The target is a bacterial DUF1353 domain-containing protein. Its site is mostly helical, a hydrophobic patch bordered by acidic and basic side chains.

Target sequence: MTPAGRTELPGIGVVVPLGRIKEICLAHGLSELWRKIEADPPPRPFKSDGCSLWFDAWEGTDLYPACFLHDLKYWAGRDDDDPAERLIADAELMIDVARAGEPRMAEIMFQGVRVGGHPVFRRSFSWGFGRR

The starting design is a 79-residue minibinder: QDKFDKAKKILKKLKDRLEDLDDDNDMTVTIDGDTLTVTITHNGNTTTVTMEVDDDDPELDFLLNVVTAAAIAIAKALQ

Structure prediction before any mutation:
Amino acid sequence: MTPAGRTELPGIGVVVPLGRIKEICLAHGLSELWRKIEADPPPRPFKSDGCSLWFDAWEGTDLYPACFLHDLKYWAGRDDDDPAERLIADAELMIDVARAGEPRMAEIMFQGVRVGGHPVFRRSFSWGFGRR
Amino acid sequence: QDKFDKAKKILKKLKDRLEDLDDDNDMTVTIDGDTLTVTITHNGNTTTVTMEVDDDDPELDFLLNVVTAAAIAIAKALQ
């Protein structure tokens, strides 16, 4: 599996309709995520902030696809989710960035989202932001 | 506590994401005393990551250590 390039994914700040979210989830092996979204759609529309506090491209490597999928998981998060769900999403970000060719940056980004993504912060990039 | 069973489920999900790279990946996780060891075989090469864990840790702290070690091991195996 290769994450879609930036030209294949909606851009930063673009509202993504549910039909497109379904296509993206299924194309990236995220059928469980799609089932979660379908069963209880977040009330806020989805749009990605890209890599937010990180570079969307680093040393010639496009990190946006990894960040897009991570944003999607966070957007669909629920306050009553097992905290391990966020941990899994963060680990998948690390793996996705490493597969893109940036394993050292992947570790840095993982540690950053473990701290900054906690739902207690209730920010636009914290777990569950589609439901606040 | 079922934290070990939950860790195994999470590790399988991460292993499945690694296995999208090729069919020869194998990942094992062992805990011996306070030492967690993750071993990955990829393309005939073996990568090992060790980390200290405490069996008295709350579930989320335990899972954080296990998942972090696995993710680091996967990232190293992909270098």
């Amino acid at each position: 599996m290769t994450p879609a390039g930036r030209t294949e994914l909606p851009g930063i700040g673009v509202v993504v309709p549910l039909g497109r979210i379904k296509e993206i989830c299924l194309a990236h092996g995220l059928s469980e995520l799609w089932r979660k979204i379908e069963a209880d759609p977040p009330p806020r529309p989805f749009k990605s902030d890209g890599c937010s506090l990180w570079f969307d491209a680093w040393e010639g490597t496009d990190l946006y696809p990894a960040c897009f999928l991570h944003d999607l998981k966070y957007w669909a998060g629920r306050d009553d989710d097992d905290p391990a769900e966020r941990l899994i999403a963060d680990a998948e970000l690390m793996i996705d960035v490493a597969r893109a060719g940036e394993p050292r940056m992947a570790e840095i980004m993982f540690q950053g989202v473990r701290v900054g993504g906690h739902p207690v912060f209730r920010r636009s990039f914290s777990w569950g932001f589609g439901r606040r | 506590q079922d934290k070990f069973d939950k860790a195994k489920k999470i590790l399988k999900k991460l292993k499945d994401r690694l296995e999208d790279l090729d069919d020869d990946n194998d990942m094992t996780v062992t805990i011996d005393g306070d030492t967690l060891t993750v071993t990955i075989t990829h393309n005939g090469n073996t990568t090992t990551v060790t980390m200290e864990v405490d069996d008295d840790d709350p579930e989320l702290d335990f899972l954080l250590n296990v998942v972090t070690a696995a993710a680091i091991a996967i990232a190293k195996a992909l270098q």

All structures and outcomes here are computed predictions, and none has been measured in an experiment.

Two binder helices face the site. On the first, Ile10 and Leu14 cover target Ile88, Ala91 and Ile95, while Lys6, Lys13 and Arg17 form salt bridges with target Asp82, Glu32 and Asp96, respectively. The second lays mostly nonpolar side chains against target residues including Leu87, Met94 and Phe110. Each mutant is built on the baseline, the best design so far.

Scoring of p.Ala7Val, p.Arg17Ile, p.Asp56Gly and p.Lys76Ala together places the mutant below the baseline. Of the replaced residues, only Arg17 holds steady contacts, bridging to target Asp96 and resting on target Glu92 and Ile95. Isoleucine cannot keep the polar interaction, which may matter, but the mutant has no reliable placement on the target to confirm this.

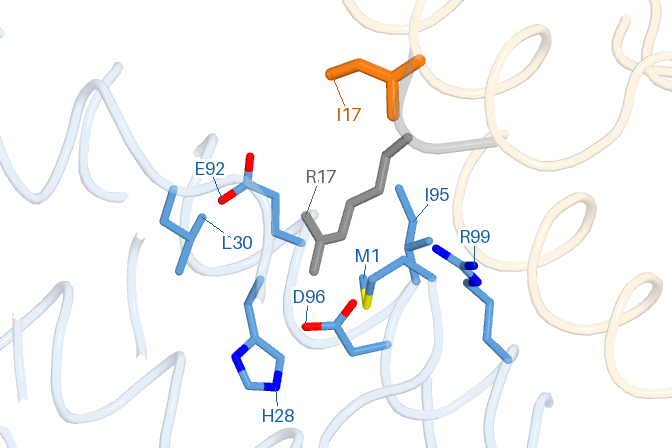
Binder p.Arg17Ile, overlaid on the earlier pose near target Glu92, Ile95 and Asp96, with the old side chain gray, the new one orange and target residues blue. Throughout, dashed lines are the polar contacts of just the one model drawn; only those that persist from model to model count as bonds in the text.

Once p.Arg17Tyr and p.Asp20Asn are made, the predicted interaction is undermined. Both remove a charge from the first helix, where Arg17 pairs with target Asp96 and Asp20 only grazes target Met1 and Arg99. The modelled complex is too uncertain to show what the new side chains do.

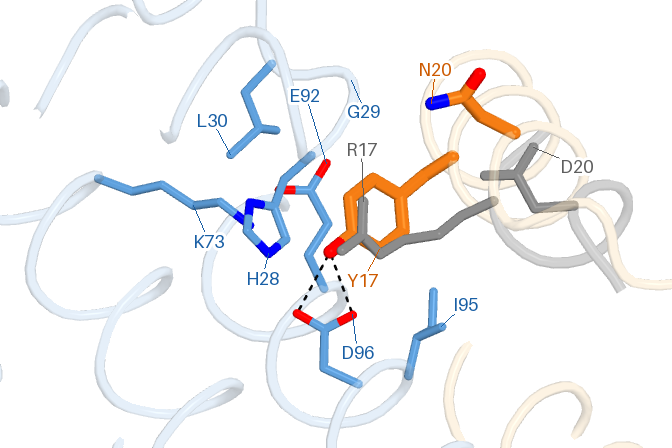
Binder p.Arg17Tyr and p.Asp20Asn near target His28, Lys73 and Asp96.

If p.Leu21Met and p.Leu63Lys were made, binding would probably be compromised. Binder Leu21 leans on target Arg99, and Leu63 brushes target Ala84 and Leu87. A lysine beside those nonpolar residues could be costly, although no dependable pose emerges and the two effects cannot be separated.

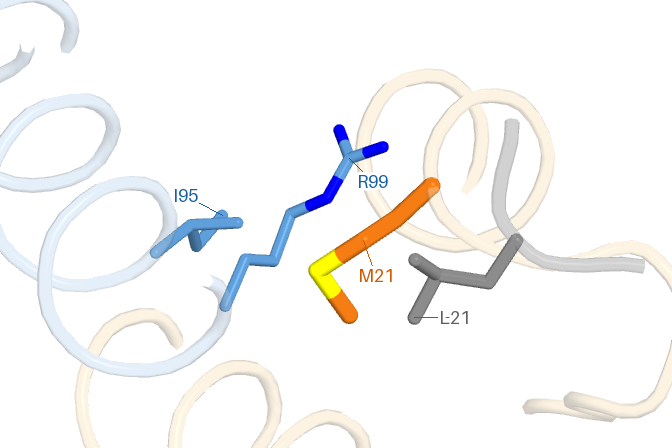
Binder p.Leu21Met, overlaid on the earlier pose beside target Ile95 and Arg99.

The mutant with p.Lys6Asn and p.Thr68Tyr loses predicted affinity. Asparagine lacks the charge that pairs binder Lys6 with target Asp82, and tyrosine puts a large ring where Thr68 meets target Phe110. Lost attraction and crowding are both plausible, but the binding geometry is unresolved.

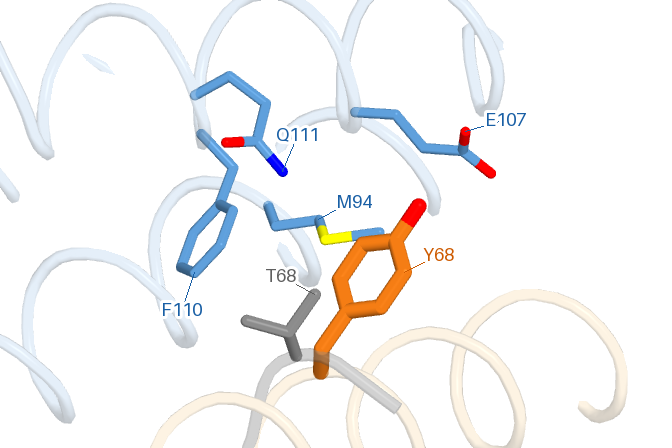
Binder p.Thr68Tyr near target Met94, Glu107 and Phe110.

Scoring of p.Arg17Tyr, p.Asp20Asn, p.Leu64Glu and p.Thr68Ile places the mutant far above the baseline, and all four are carried forward. Tyr17 keeps the packing against target Glu92 and Ile95 and hydrogen-bonds to target Asp96 and Lys73, whose positive charge previously sat close to the arginine's. Asn20 remains peripheral.

On the second helix, Glu64 replaces a loosely touching leucine, lies against target Leu87 and forms a salt bridge with target Arg114. Ile68 meets target Phe110, as threonine did. Elsewhere, binder Asp22 gains a salt bridge with target Arg99, and binder Glu59 no longer sits close to the like-charged target Asp82. Since the substitutions at 17 and 20 fare worse by themselves, the reversal depends on position 64, position 68 or both.

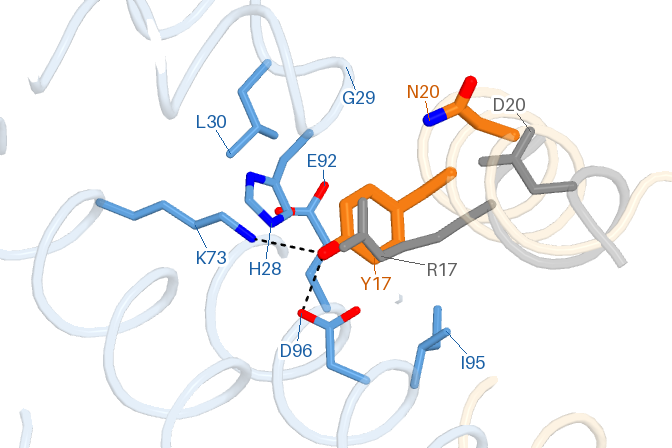
Binder p.Arg17Tyr and p.Asp20Asn with target His28, Gly29, Lys73 and Asp96.

Once p.Ile31Leu and p.Leu36Ala are made, the modelled interaction is roughly preserved. Neither strand position has a lasting target contact before or after, which may explain the tolerance, though binder Asp22 loses its packing against target Arg99. The baseline is unchanged.

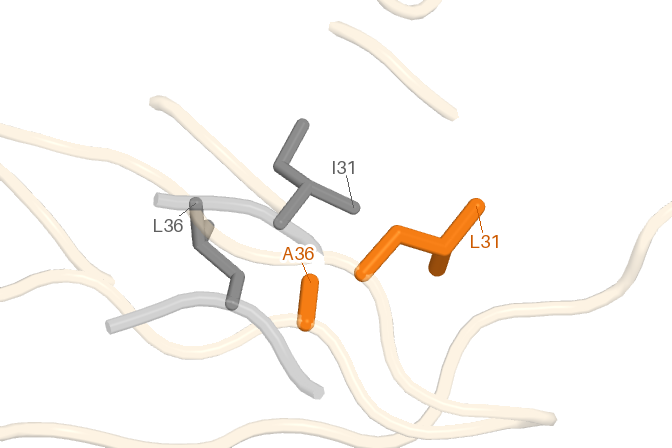
Binder p.Ile31Leu and p.Leu36Ala, with no target residue near enough to draw.

If p.Tyr17Arg and p.Ala75Trp were made, binding would probably be severely compromised. Arg17 regains the salt bridge with target Asp96, but trades the hydrogen bond to target Lys73 for a close approach of like charges. Trp75 presses on target Pro103 and Arg104, where alanine made little contact. Binder Glu59 again nears target Asp82, so repulsion may contribute, as may the added bulk.

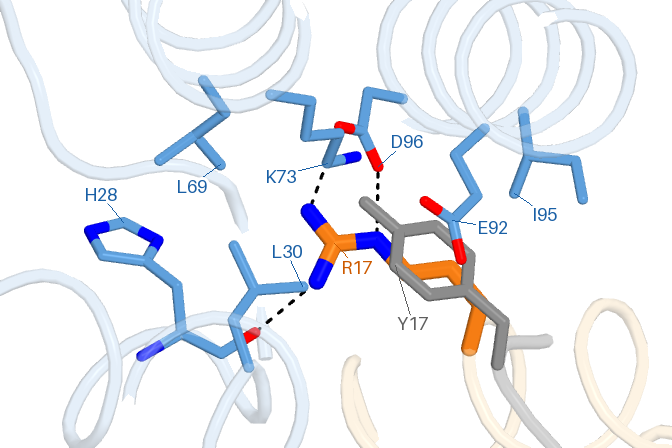
Binder p.Tyr17Arg among target His28, Lys73, Glu92 and Asp96.

The mutant with p.Lys6Asn and p.Leu18Gln loses much of its predicted affinity and cannot be positioned with confidence. It gives up the charge facing target Asp82 and puts a polar amide where Leu18 skims target Ile95 and Arg99. Both mutants containing Asn6 fare worse, which suggests that the salt bridge matters, although neither isolates it.

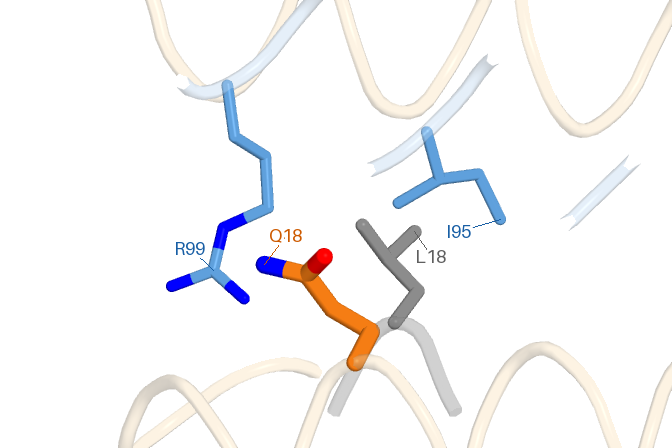
Binder p.Leu18Gln beside target Ile95 and Arg99.

Scoring of p.Tyr17Lys with p.Leu21Tyr places the pair below the baseline. Like arginine, Lys17 bridges to target Asp96 but brings a positive charge near target Lys73, so a neutral hydrogen-bonding group seems better suited here. Tyr21 still rests on target Arg99, without the backbone hydrogen bond that Leu21 makes.

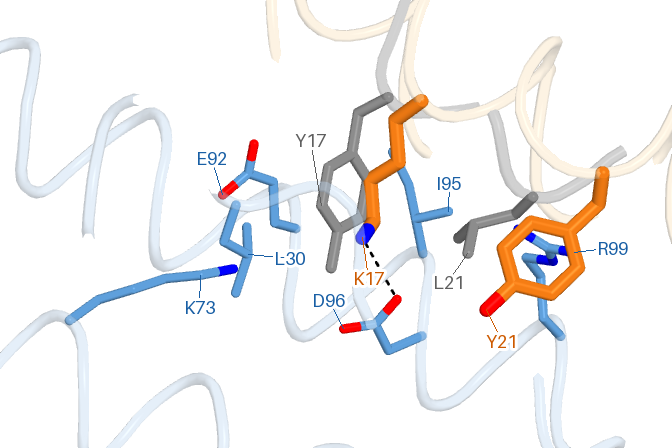
Binder p.Tyr17Lys and p.Leu21Tyr near target Lys73, Asp96 and Arg99.

Once p.Leu14Phe and p.Leu63Phe are made, the predicted interaction is badly undermined. Binder Leu14 fits against target Ala91, while Leu63 lies at the margin by target Ala84 and Leu87. Rigid rings may be too bulky for these spaces, but there is no trustworthy complex to inspect.

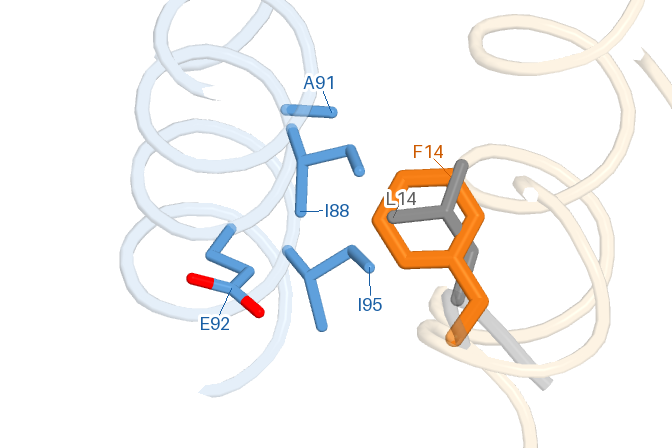
Binder p.Leu14Phe facing target Ile88, Ala91 and Ile95.

With p.Leu14Ala and p.Ile72Glu, binding is expected to be greatly compromised, and the pose is uncertain. Alanine could leave a gap over target Ala91, and glutamate adds an acid where Ile72 lightly touches target Met94 and Glu107. Position 14 may need a medium-sized side chain, though neither its larger nor its smaller replacement is tested alone.

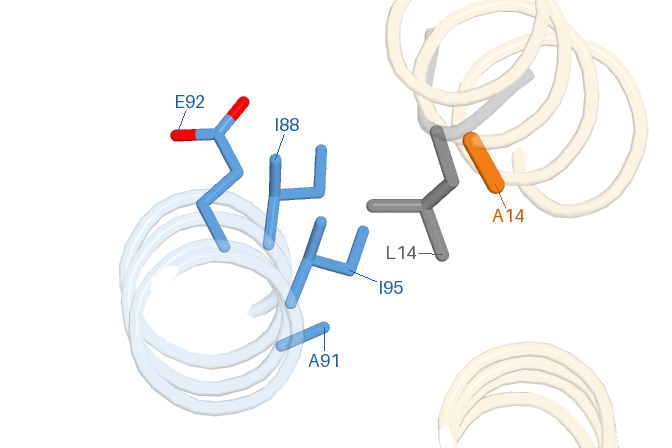
Binder p.Leu14Ala, overlaid on the earlier pose by target Ile88, Ala91 and Ile95.

The mutant with p.Asn25Ala and p.Ile72Thr gains predicted affinity and becomes the baseline. Strand position 25 has no steady target contact in either form, and Thr72 only grazes target Met94 and Glu107, as isoleucine did. A small, neutral polar group may suit this edge, but the contacts do not explain the gain.

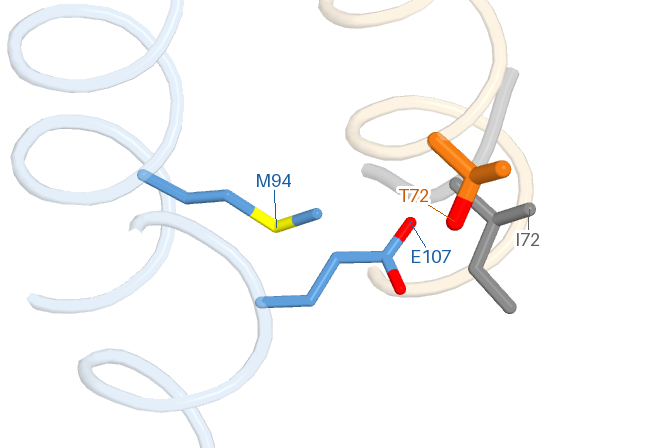
Binder p.Ile72Thr beside target Met94 and Glu107.

Scoring of p.Leu36Val with p.Met51Lys places the pair above the baseline, and both are kept. Neither strand position engages the target before or after, while binder Leu21 and Ile68 lose their packing against target Arg99 and Phe110, respectively. The contacts offer no reason for the improvement, which could arise within the binder's own fold.

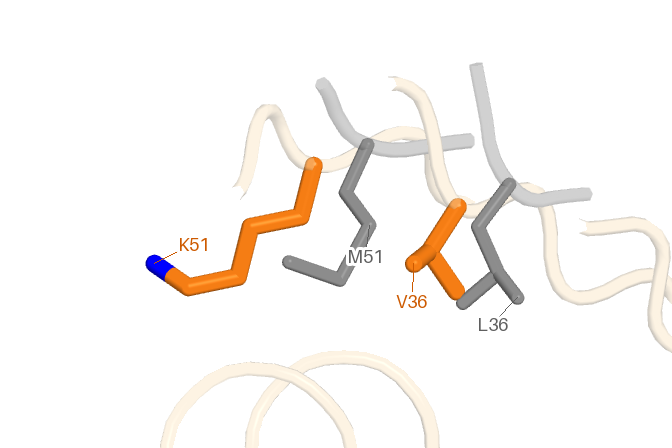
Binder p.Leu36Val and p.Met51Lys, with no target residue within drawing range.

Once p.Tyr17Ile, p.Val36Leu, p.Val53Lys and p.Glu64Leu are made, the computed interaction is sharply undermined, with no credible docking arrangement. Binder positions 36 and 53 have no steady target contacts in the baseline. The likelier causes are Ile17 and Leu64, which cannot supply the hydrogen bonds to target Lys73 and Asp96 or the salt bridge with target Arg114.

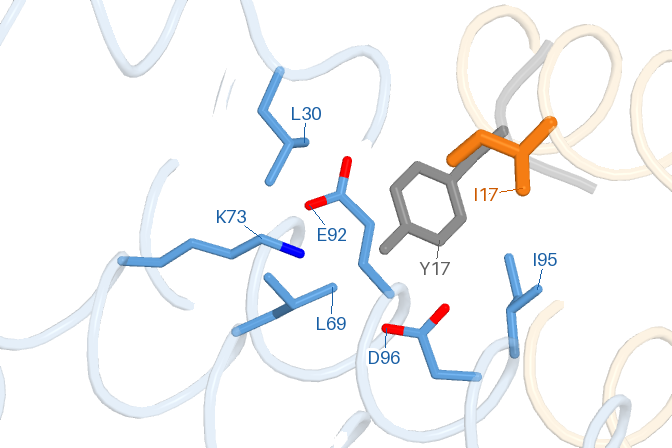
Binder p.Tyr17Ile, overlaid on the earlier pose near target Lys73, Ile95 and Asp96.

If p.Leu63Trp and p.Glu64Trp were made, binding would probably suffer heavily. Trp63 loses leucine's light contacts, and Trp64 merely brushes target Leu87, with no bridge to target Arg114. The binder shifts, perhaps to accommodate the rings, and its first helix loses contacts with target Lys73, Ile95 and Arg99.

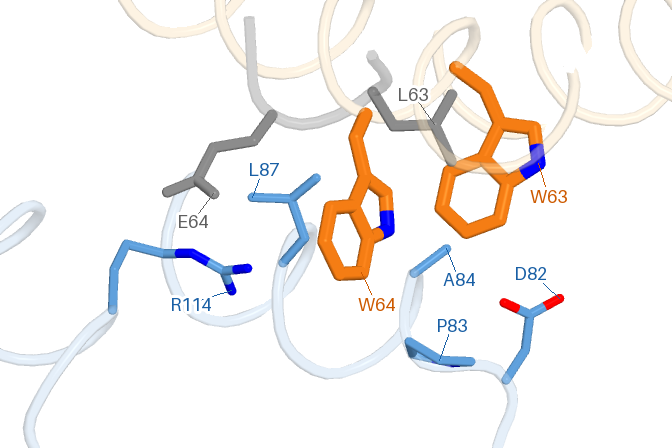
Binder p.Leu63Trp and p.Glu64Trp near target Ala84, Leu87 and Arg114.

The mutant with p.Lys13Leu, p.Leu18Ile, p.Leu21Asp and p.Leu78Ala loses a great deal of predicted affinity. Leu13 forfeits the salt bridge with target Glu32, both Asp21 and Ala78 let go of target Arg99, and Tyr17 loses its hydrogen bond to target Lys73. Ile18 stays on target Ile95 and picks up target Arg99, and Ile68 regains target Phe110, but these contacts apparently do not compensate.

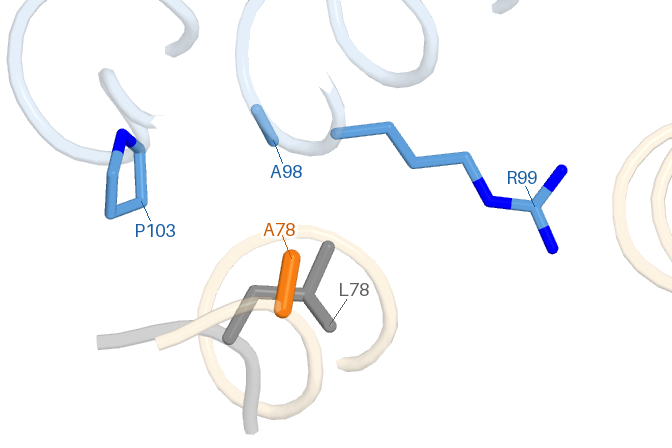
Binder p.Leu78Ala beside target Ala98, Arg99 and Pro103.

The best design overall carries p.Arg17Tyr, p.Asp20Asn, p.Asn25Ala, p.Leu36Val, p.Met51Lys, p.Leu64Glu, p.Thr68Ile and p.Ile72Thr. It is predicted to bind far better than the start, with a confidently modelled interface.

Final sequence: QDKFDKAKKILKKLKDYLENLDDDADMTVTIDGDTVTVTITHNGNTTTVTKEVDDDDPELDFLENVVIAAATAIAKALQ

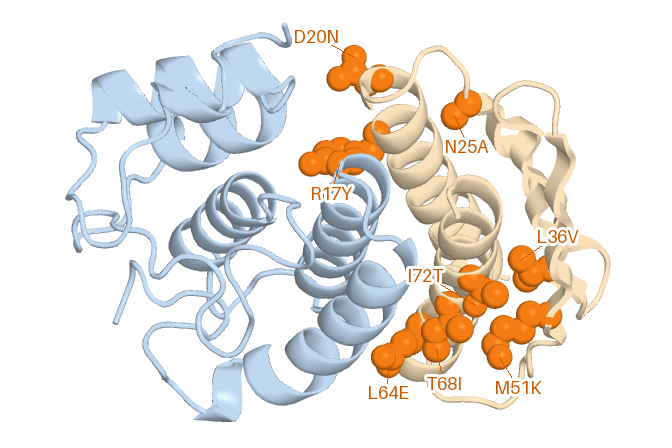
The final complex, with the target pale blue, the binder pale orange and side chains that differ from the start as orange spheres.

The predictions favor a hydrophobic center of small and medium aliphatic side chains. Binder Ile10, Leu14 and Leu18 cover target Ile88, Ala91 and Ile95, while binder Leu60, Val67, Ala71, Ile74, Ala75 and Leu78 follow the surface that includes target Pro83, Leu87, Met94, Ala98, Pro103 and Phe110.

Around this center they favor matched polar partners: lysines at binder positions 6 and 13 for target Asp82 and Glu32, acids at 22 and 64 for target Arg99 and Arg114, and, in the company of Glu64 and Ile68, a tyrosine at 17 that hydrogen-bonds to both target Lys73 and Asp96.

Because the substitutions come in groups, the cautions are inferences. The predictions argue against resizing binder Leu14, putting a positive or purely aliphatic side chain at 17, placing large rings at 63 and 64, and removing the salt bridges at the rim.